# Designing a minibinder for a Ralstonia pickettii cell wall hydrolase

The target is a cell wall hydrolase from Ralstonia pickettii.

Target sequence: MVLTTALLCMALNVYHEGRGEPTAGQVAIALTTMNRARHDSGKVCEVVMAEKQFSWTNRLVARRKDGWEIQHGAMPRDQKAWRKARVIATLALKGMLGDFTRGATHYHAKSVSPAWSKKMPRTFAYGNHVFYRHV

Starting minibinder: MNLEILEEILEEIFSGDSPAAKRLIKALEKFRERNPDSEESRAKIRHFLTLFLIYADDEEASEKAIDWIEEQIKKLI

In silico complex, binder last:
């Protein structure tokens, strides 16, 4: 499948990154993605597909002239979770979500301590994730 | 326009079978009927929607959240 829309790029990112997270965590992922895109829907696919930003894209996505091709292994299999991810993506892209992450652009699991997190203000924490904003 | 999109979206998530989602939509409709479309009214709708979504996975918490949202909207109309 070739991804040509911000909606599909955002929804796939929420689906894969938010698997196993509660709804608030999935919303936070969408908001973080929008903050990285500086609220420009035209930048969303670039943000999502940036090399080494989101592990689900490794070996599962290839750049093409008309978009990004995703491998069969990246296709959503849980239809209920996929439908929810598309809804959250739609709300984020239409500006219908309040940003409770306070402008977060980065996050990590509480179980890890990436070097970059030492230099960034922490803005929010929920479930097993800690969120940070770019300075 | 924004509430029509919200109704379609919530119906898709819950297959039209969520009493809490139906309560939220009805409360937001009452709010919009009594409050002119403005940046302030849109911010309140975003706040209420976001609060509902934050607690959507916990039945008890979502019920308390929608109770609180309905109470706040009654004060605003």
């Amino acid at each position: 499948m070739v991804l040509t829309t911000a909606l599909l790029c955002m929804a796939l990112n929420v689906y894969h990154e938010g698997r196993g997270e509660p709804t608030a965590g999935q919303v936070a992922i969408a908001l973080t993605t929008m903050n990285r895109a500086r609220h420009d829907s035209g930048k969303v696919c670039e943000v999502v597909m940036a090399e080494k930003q989101f592990s689900w894209t490794n070996r599962l996505v290839a750049r093409r002239k008309d978009g990004w091709e995703i491998q069969h292994g990246a296709m959503p299999r849980d239809q209920k979770a996929w439908r929810k991810a598309r809804v959250i993506a739609t709300l984020a892209l239409k500006g219908m979500l309040g940003d409770f992450t306070r402008g977060a652009t980065h996050y990590h699991a509480k179980s890890v301590s990436p070097a970059w997190s030492k230099k960034m203000p922490r803005t929010f924490a929920y479930g097993n994730h800690v969120f940070y904003r770019h300075v | 326009m924004n509430l029509e999109i919200l109704e379609e979206i919530l119906e898709e998530i819950f297959s039209g079978d969520s009493p809490a989602a139906k309560r939220l939509i009805k409360a937001l409709e009452k709010f919009r009927e009594r409050n002119p479309d403005s940046e302030e009214s849109r911010a309140k709708i975003r706040h209420f929607l976001t609060l509902f979504l934050i607690y959507a996975d916990d039945e008890e918490a979502s019920e308390k959240a929608i109770d609180w949202i309905e109470e706040q909207i009654k004060k605003l109309i």

All structures and binding effects described here are model predictions, and experiments might show something different.

## Around the ends of helices 1 and 3

Round 1 makes I5L in the binder's first helix, and the design ranks about level with its parent, the starting sequence. Neither isoleucine nor leucine holds a steady contact with the target, so moving the branch point of this side chain has little to act on. I5 stays.

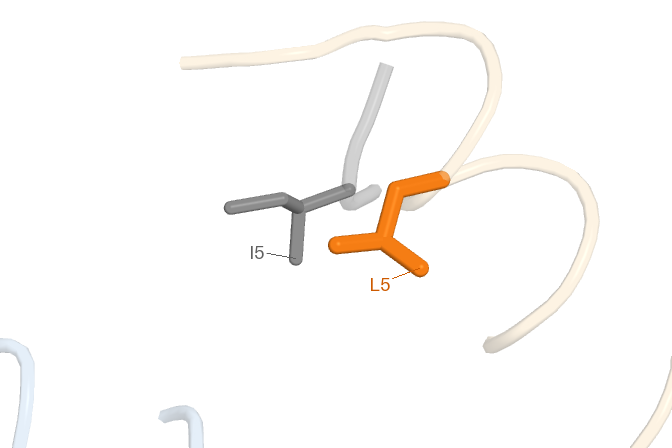
Close-up of I5L with the old binder laid onto the new pose, the old side chain gray and the new one orange; target residues, blue in these views, are too distant to be drawn here. These views use one predicted model apiece and draw its polar contacts as dashes; the text counts only contacts that most of the models share.

In round 2, A56N at the end of helix 3 is expected to make no real difference. The alanine only grazes target T23, and the larger, polar asparagine finds no lasting partner. Elsewhere, binder S15 gains a hydrogen bond to target R83 and binder L53 settles against target L91, but the ranking does not follow and the mutation is dropped.

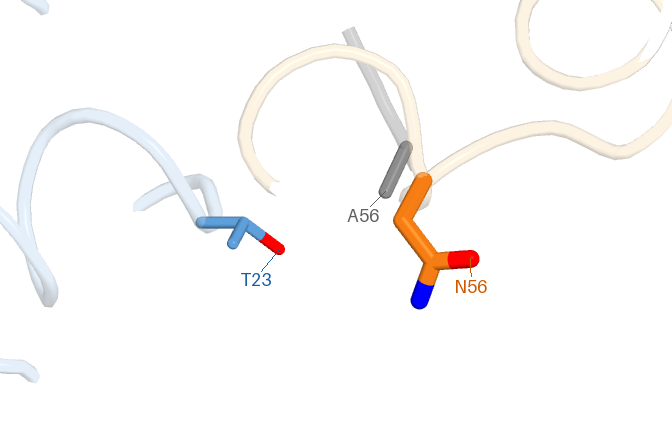
A56N beside target T23.

Round 3 tries D58T, in the loop after helix 3, with no predicted effect on binding. Neither residue engages the target steadily, and the negative charge at this position appears dispensable. The parent stands.

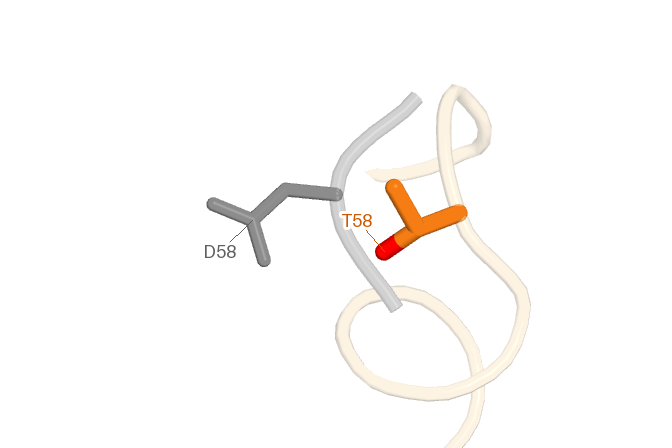
D58T, with no target residue near enough to draw.

With N2L in round 4, the ranking again holds still. Leucine reaches from the binder's N-terminal loop to target M96, where asparagine had no stable contact. Leucine and methionine are a reasonable hydrophobic pair, but a contact on a potentially mobile chain end may be worth little. It is not kept.

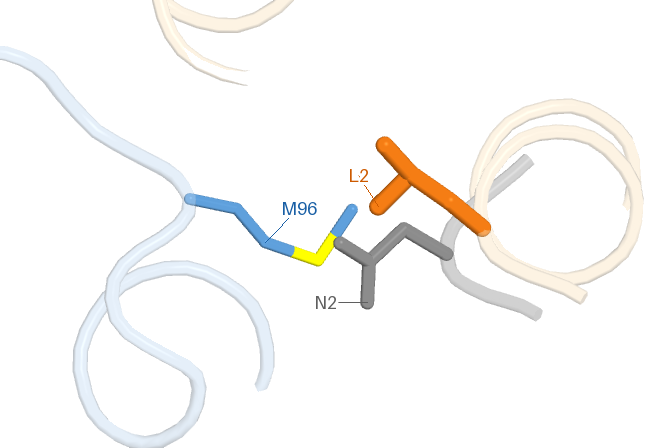
N2L next to target M96.

## The binding face of helices 1 and 3

Round 5 introduces I9L, which is predicted to strengthen binding greatly. In helix 1, the isoleucine packs against V87, T90 and L91, a largely nonpolar patch on a target helix. The leucine keeps only V87 in this model, so the contacts do not explain the gain. Leucine branches farther from the backbone and is generally more comfortable in a helix, and it may let helix 1 sit better on the patch, though that is an inference. The I9L design becomes the parent.

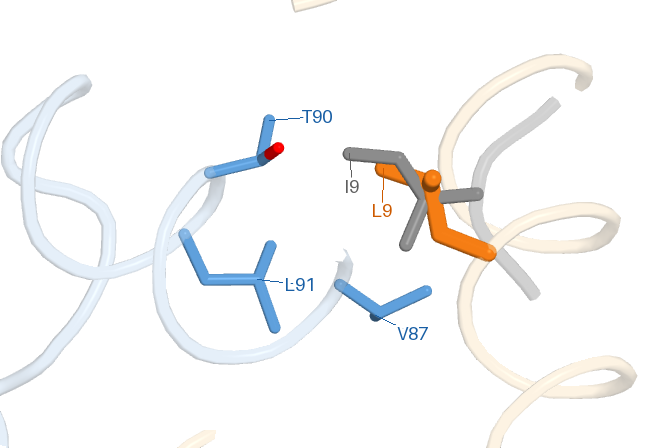
I9L facing target V87, T90 and L91.

D57N, in round 6, is expected to hurt. From the loop just past helix 3, the aspartate lies against target P22 and T23 and hydrogen bonds to both the backbone and the side chain of T23. Asparagine retains only the side-chain bond. Binder T50 also loses its packing on target G98, and new contacts from binder L6, L9 and I54 do not compensate.

The two side chains are nearly the same shape, so charge and hydrogen bonding are the likely cause. A carboxylate accepts hydrogen bonds at both oxygens, whereas the amide replaces one with a donor. A neutral residue also cannot form the salt bridge to target K84 seen in the starting model. D57 is retained.

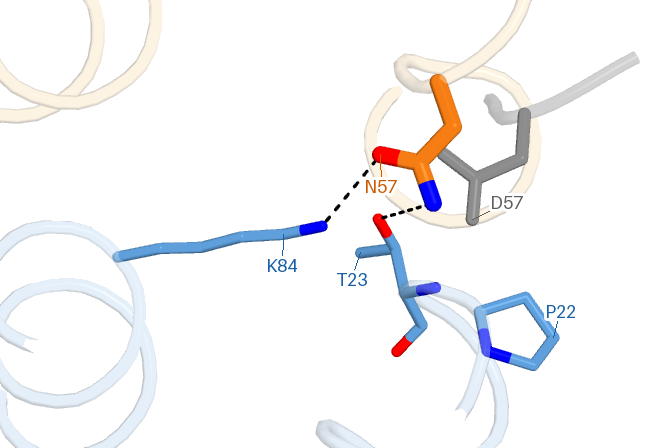
D57N among target P22, T23 and K84.

Round 7 tests A56T, and it ranks much the same as the parent. Threonine packs on target T23, which alanine does not steadily reach. Binder L6, L9 and L53 also pick up target M96, T90 and V27, respectively. The interface looks fuller without a predicted benefit, so the parent still carries only I9L.

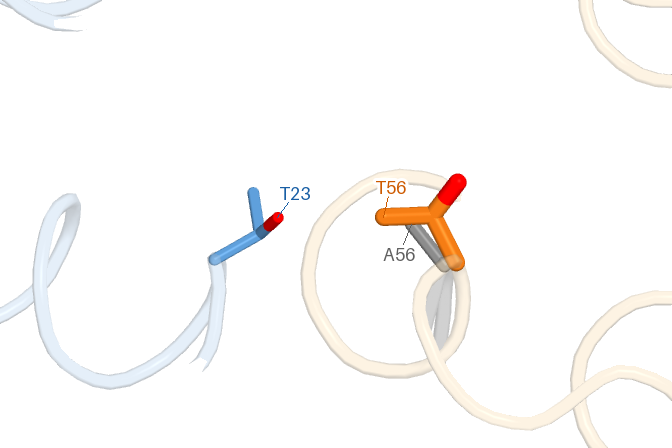
A56T alongside target T23.

Round 8 combines T50S+L53Y in helix 3, and the pair ranks far worse. Serine still rests on target G98 and F100 but lacks the hydrogen bond that threonine makes to the G98 backbone. At position 53, leucine's contact with target T23 gives way to tyrosine's with V27 and L97. Binder R46 and L49 both come off target M96, while binder L9 gains target L91 and binder E12 gains target R83.

The bulky ring may be displacing helix 3, or serine may hold its hydroxyl less firmly in place without threonine's methyl group. Neither mutation is tested alone, so the loss cannot be assigned to one of them. Both are discarded.

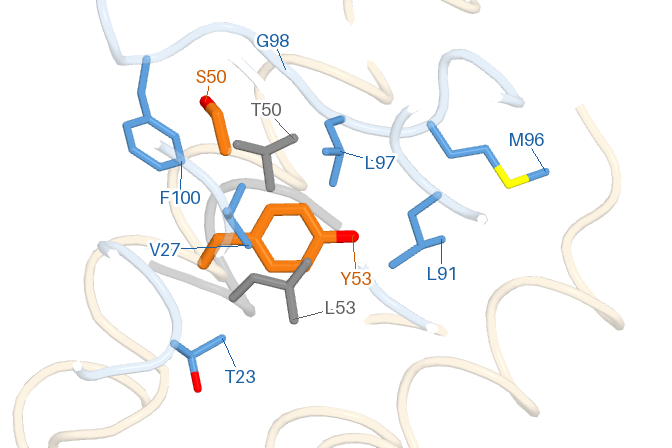
T50S+L53Y with target T23, V27, L91, M96, L97, G98 and F100.

In round 9, E11K is expected neither to help nor to hurt. It reverses a charge on helix 1, but neither side chain has a steady partner on the target, which probably explains the indifference. E11 remains.

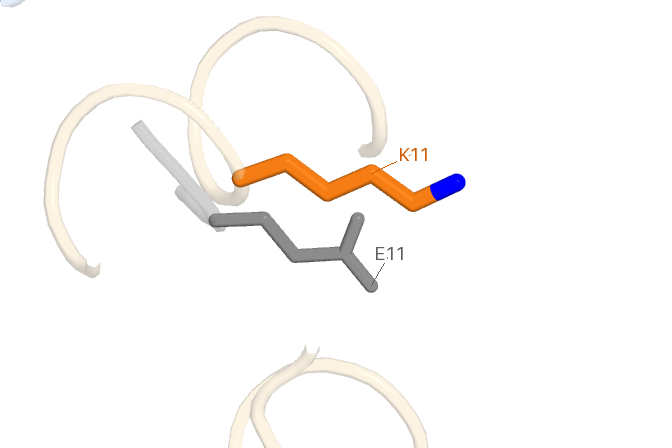
E11K, with no target residue within drawing range.

Round 10 brings I13M+A56T, and the design ranks better. Methionine in helix 1 packs on target K84 and V87, as isoleucine did, and T56 again meets target T23. The backbone of binder E12 gains a hydrogen bond to target R83, and the contacts of binder L6 with target M96 and binder L9 with target T90 reappear.

Because A56T alone was neutral on this same parent, the gain points to M13, either by itself or together with T56. A flexible, unbranched methionine may fit more closely along V87 and the aliphatic stem of K84. Both mutations join I9L in the new parent.

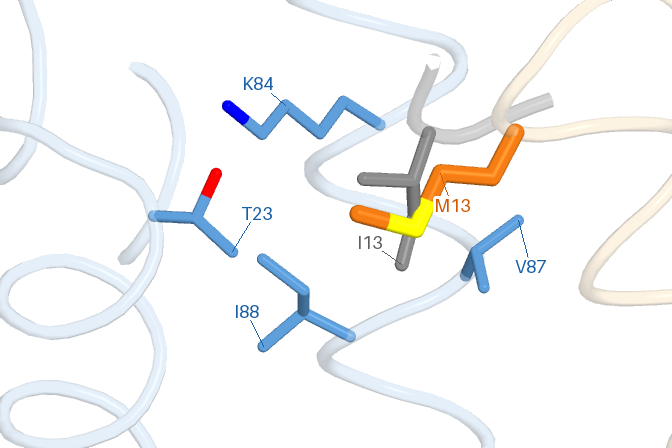
I13M, with target T23, K84, V87 and I88.

## The rim of the interface and positions beyond it

N2D+R42N, in round 11, leaves predicted binding essentially unchanged. D2 merely brushes target M96, and position 42 in helix 3 has no stable target contact as arginine or asparagine. Binder I5 now packs on target K94, but neither this nor the more negative net charge moves the ranking. The parent is kept.

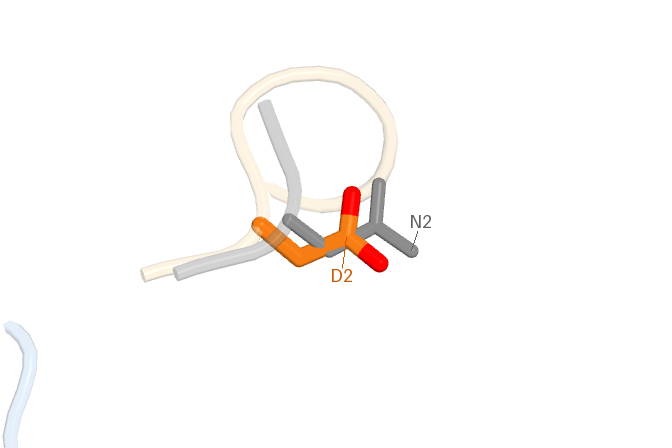
N2D, shown without target residues because none is close enough.

Round 12 pairs I5L+S15G and comes out about even with the parent. Leucine turns a marginal contact with target K94 into proper packing. Glycine, in the loop after helix 1, gives up the serine's hydrogen bond to target R83, and the backbone bond from binder E12 to R83 goes too. A gain and a loss could be cancelling, or these peripheral contacts could all be weak. Neither mutation is adopted.

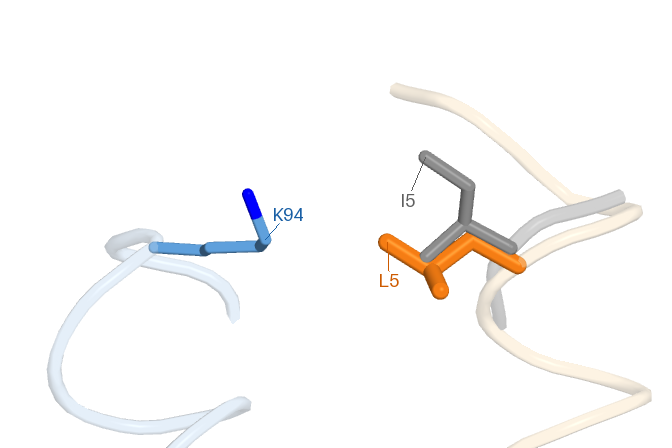
I5L against target K94.

In round 13, N2D+E29Y is not expected to shift binding. D2 again just skims target M96. Position 29 is on helix 2 and makes no steady contact as glutamate or tyrosine, so the added ring has no target surface to bury. The pair is set aside.

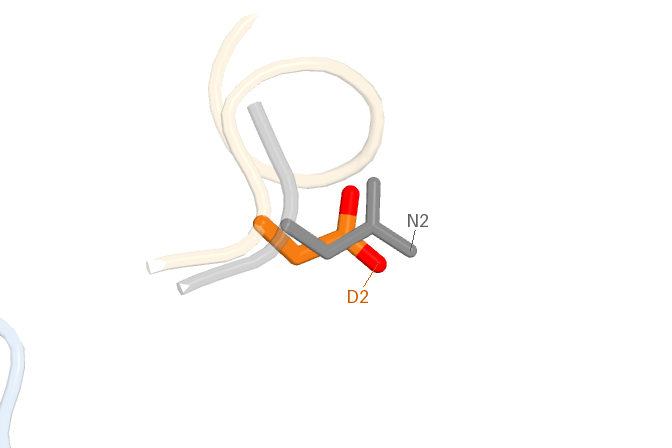
N2D, with no target residue close enough to appear.

Round 14 makes N2D+L6I, and the ranking scarcely moves. Isoleucine packs on target M96 just as leucine does, D2 stays marginal, and binder I5 comes onto target K94 and M96. Position 6 seems to accept either isomer, unlike position 9 in the same helix. The parent is unchanged.

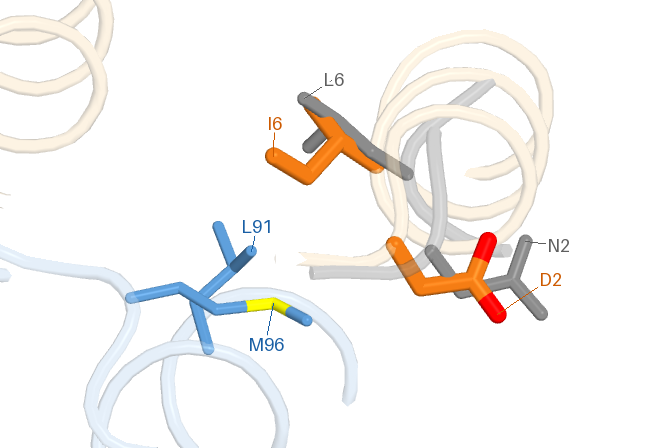
N2D+L6I near target L91 and M96.

I54G, in round 15, ranks about the same as the parent. The isoleucine in helix 3 packs on target A24 and F100, whereas glycine is only just within reach of target A24 and Y126. Binder L53 loses target V27 and binder T56 loses target T23, while binder I5 gains target K94. Removing a hydrophobic side chain and placing glycine in a helix would ordinarily carry a cost, and the contacts do not explain why none appears. I54 stays, although it seems less important than its packing suggests.

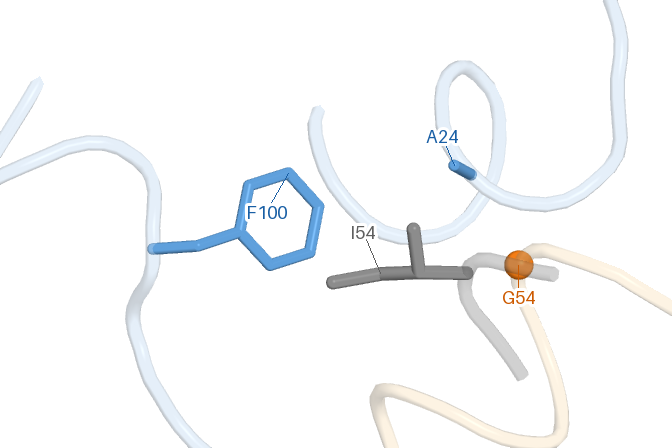
I54G opposite target A24 and F100.

For N2D+I5L in round 16, the prediction is again no appreciable change. L5 packs on target K94 and D2 grazes target M96. With S15 intact this time, the leucine still brings no benefit, which suggests that round 12 was not hiding a substantial penalty for S15G. The mutations are not carried forward.

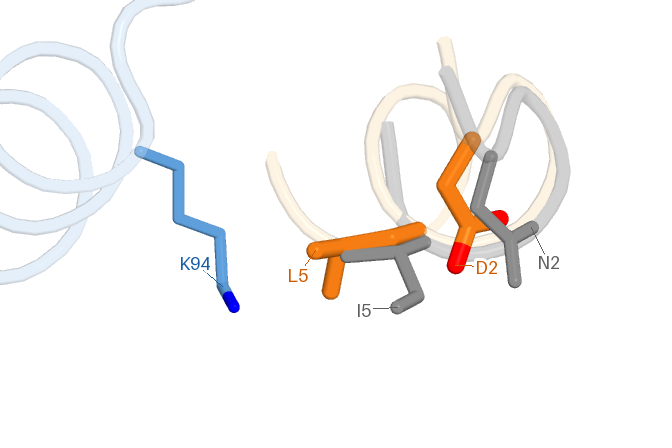
N2D+I5L, with target K94.

Round 17 takes R42N alone, and it ranks alongside the parent. Neither residue contacts the target steadily, and binder I5 settles on target K94 as in round 11. That contact turns up with several unrelated mutations, so it probably reflects small variations in pose. R42 is left in place.

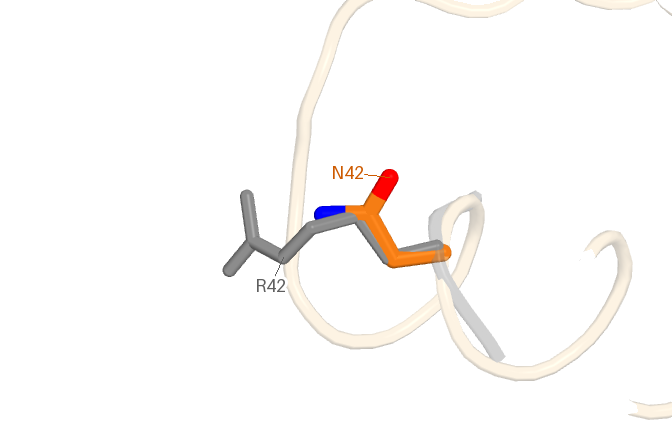
R42N, too far from the target for any of its residues to be drawn.

In round 18, I25M is predicted to leave binding where it is. This helix 2 position has no steady target contact with either side chain, so methionine's flexibility has nothing to exploit at the interface. The parent stands.

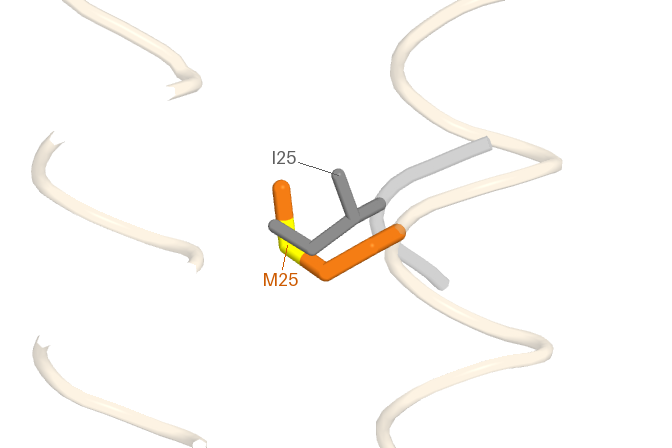
I25M, with no target residue nearby to show.

## The complex and what the target wants

The best design is the one from round 10, carrying I9L+I13M+A56T. It ranks far better than the start, and its interface is predicted with confidence.

Final sequence: MNLEILEELLEEMFSGDSPAAKRLIKALEKFRERNPDSEESRAKIRHFLTLFLIYTDDEEASEKAIDWIEEQIKKLI

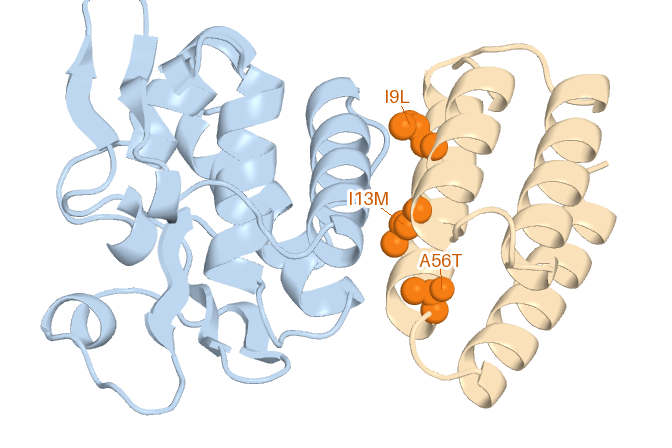
The whole final complex, with the target pale blue, the binder pale orange and the side chains that differ from the start as orange spheres.

The predictions favor a binder that lays hydrophobic side chains from helix 1 along the target helix running from R83 to L91. Leucine at position 9 is the clearest preference, and in the final model it covers target V87, T90 and L91. Methionine at position 13, over target K84 and V87, is favored in the company of T56. Both replace isoleucine, so shape appears to matter beyond hydrophobicity. At the edge of this patch, binder E12 forms a salt bridge with target R86, although its value is untested.

At the end of helix 3, the models favor aspartate at position 57, hydrogen bonded to target T23 and paired with target K84. Within that helix, they support keeping threonine at 50 for the target's G98 backbone and leucine at 53 for target T23 and V27, with binder R46 and L49 resting on target M96. The changes to avoid are neutralizing D57 to asparagine and combining serine at 50 with tyrosine at 53.

The substitutions tried at binder positions 2, 5, 6, 11, 15, 25, 29, 42, 54 and 58 have little predicted effect, as do those at 56 on their own. Extra contacts at the rim, around target K94 and M96, do not raise the ranking. The predictions instead reward a good fit around target V87 and an intact charged anchor beside target T23.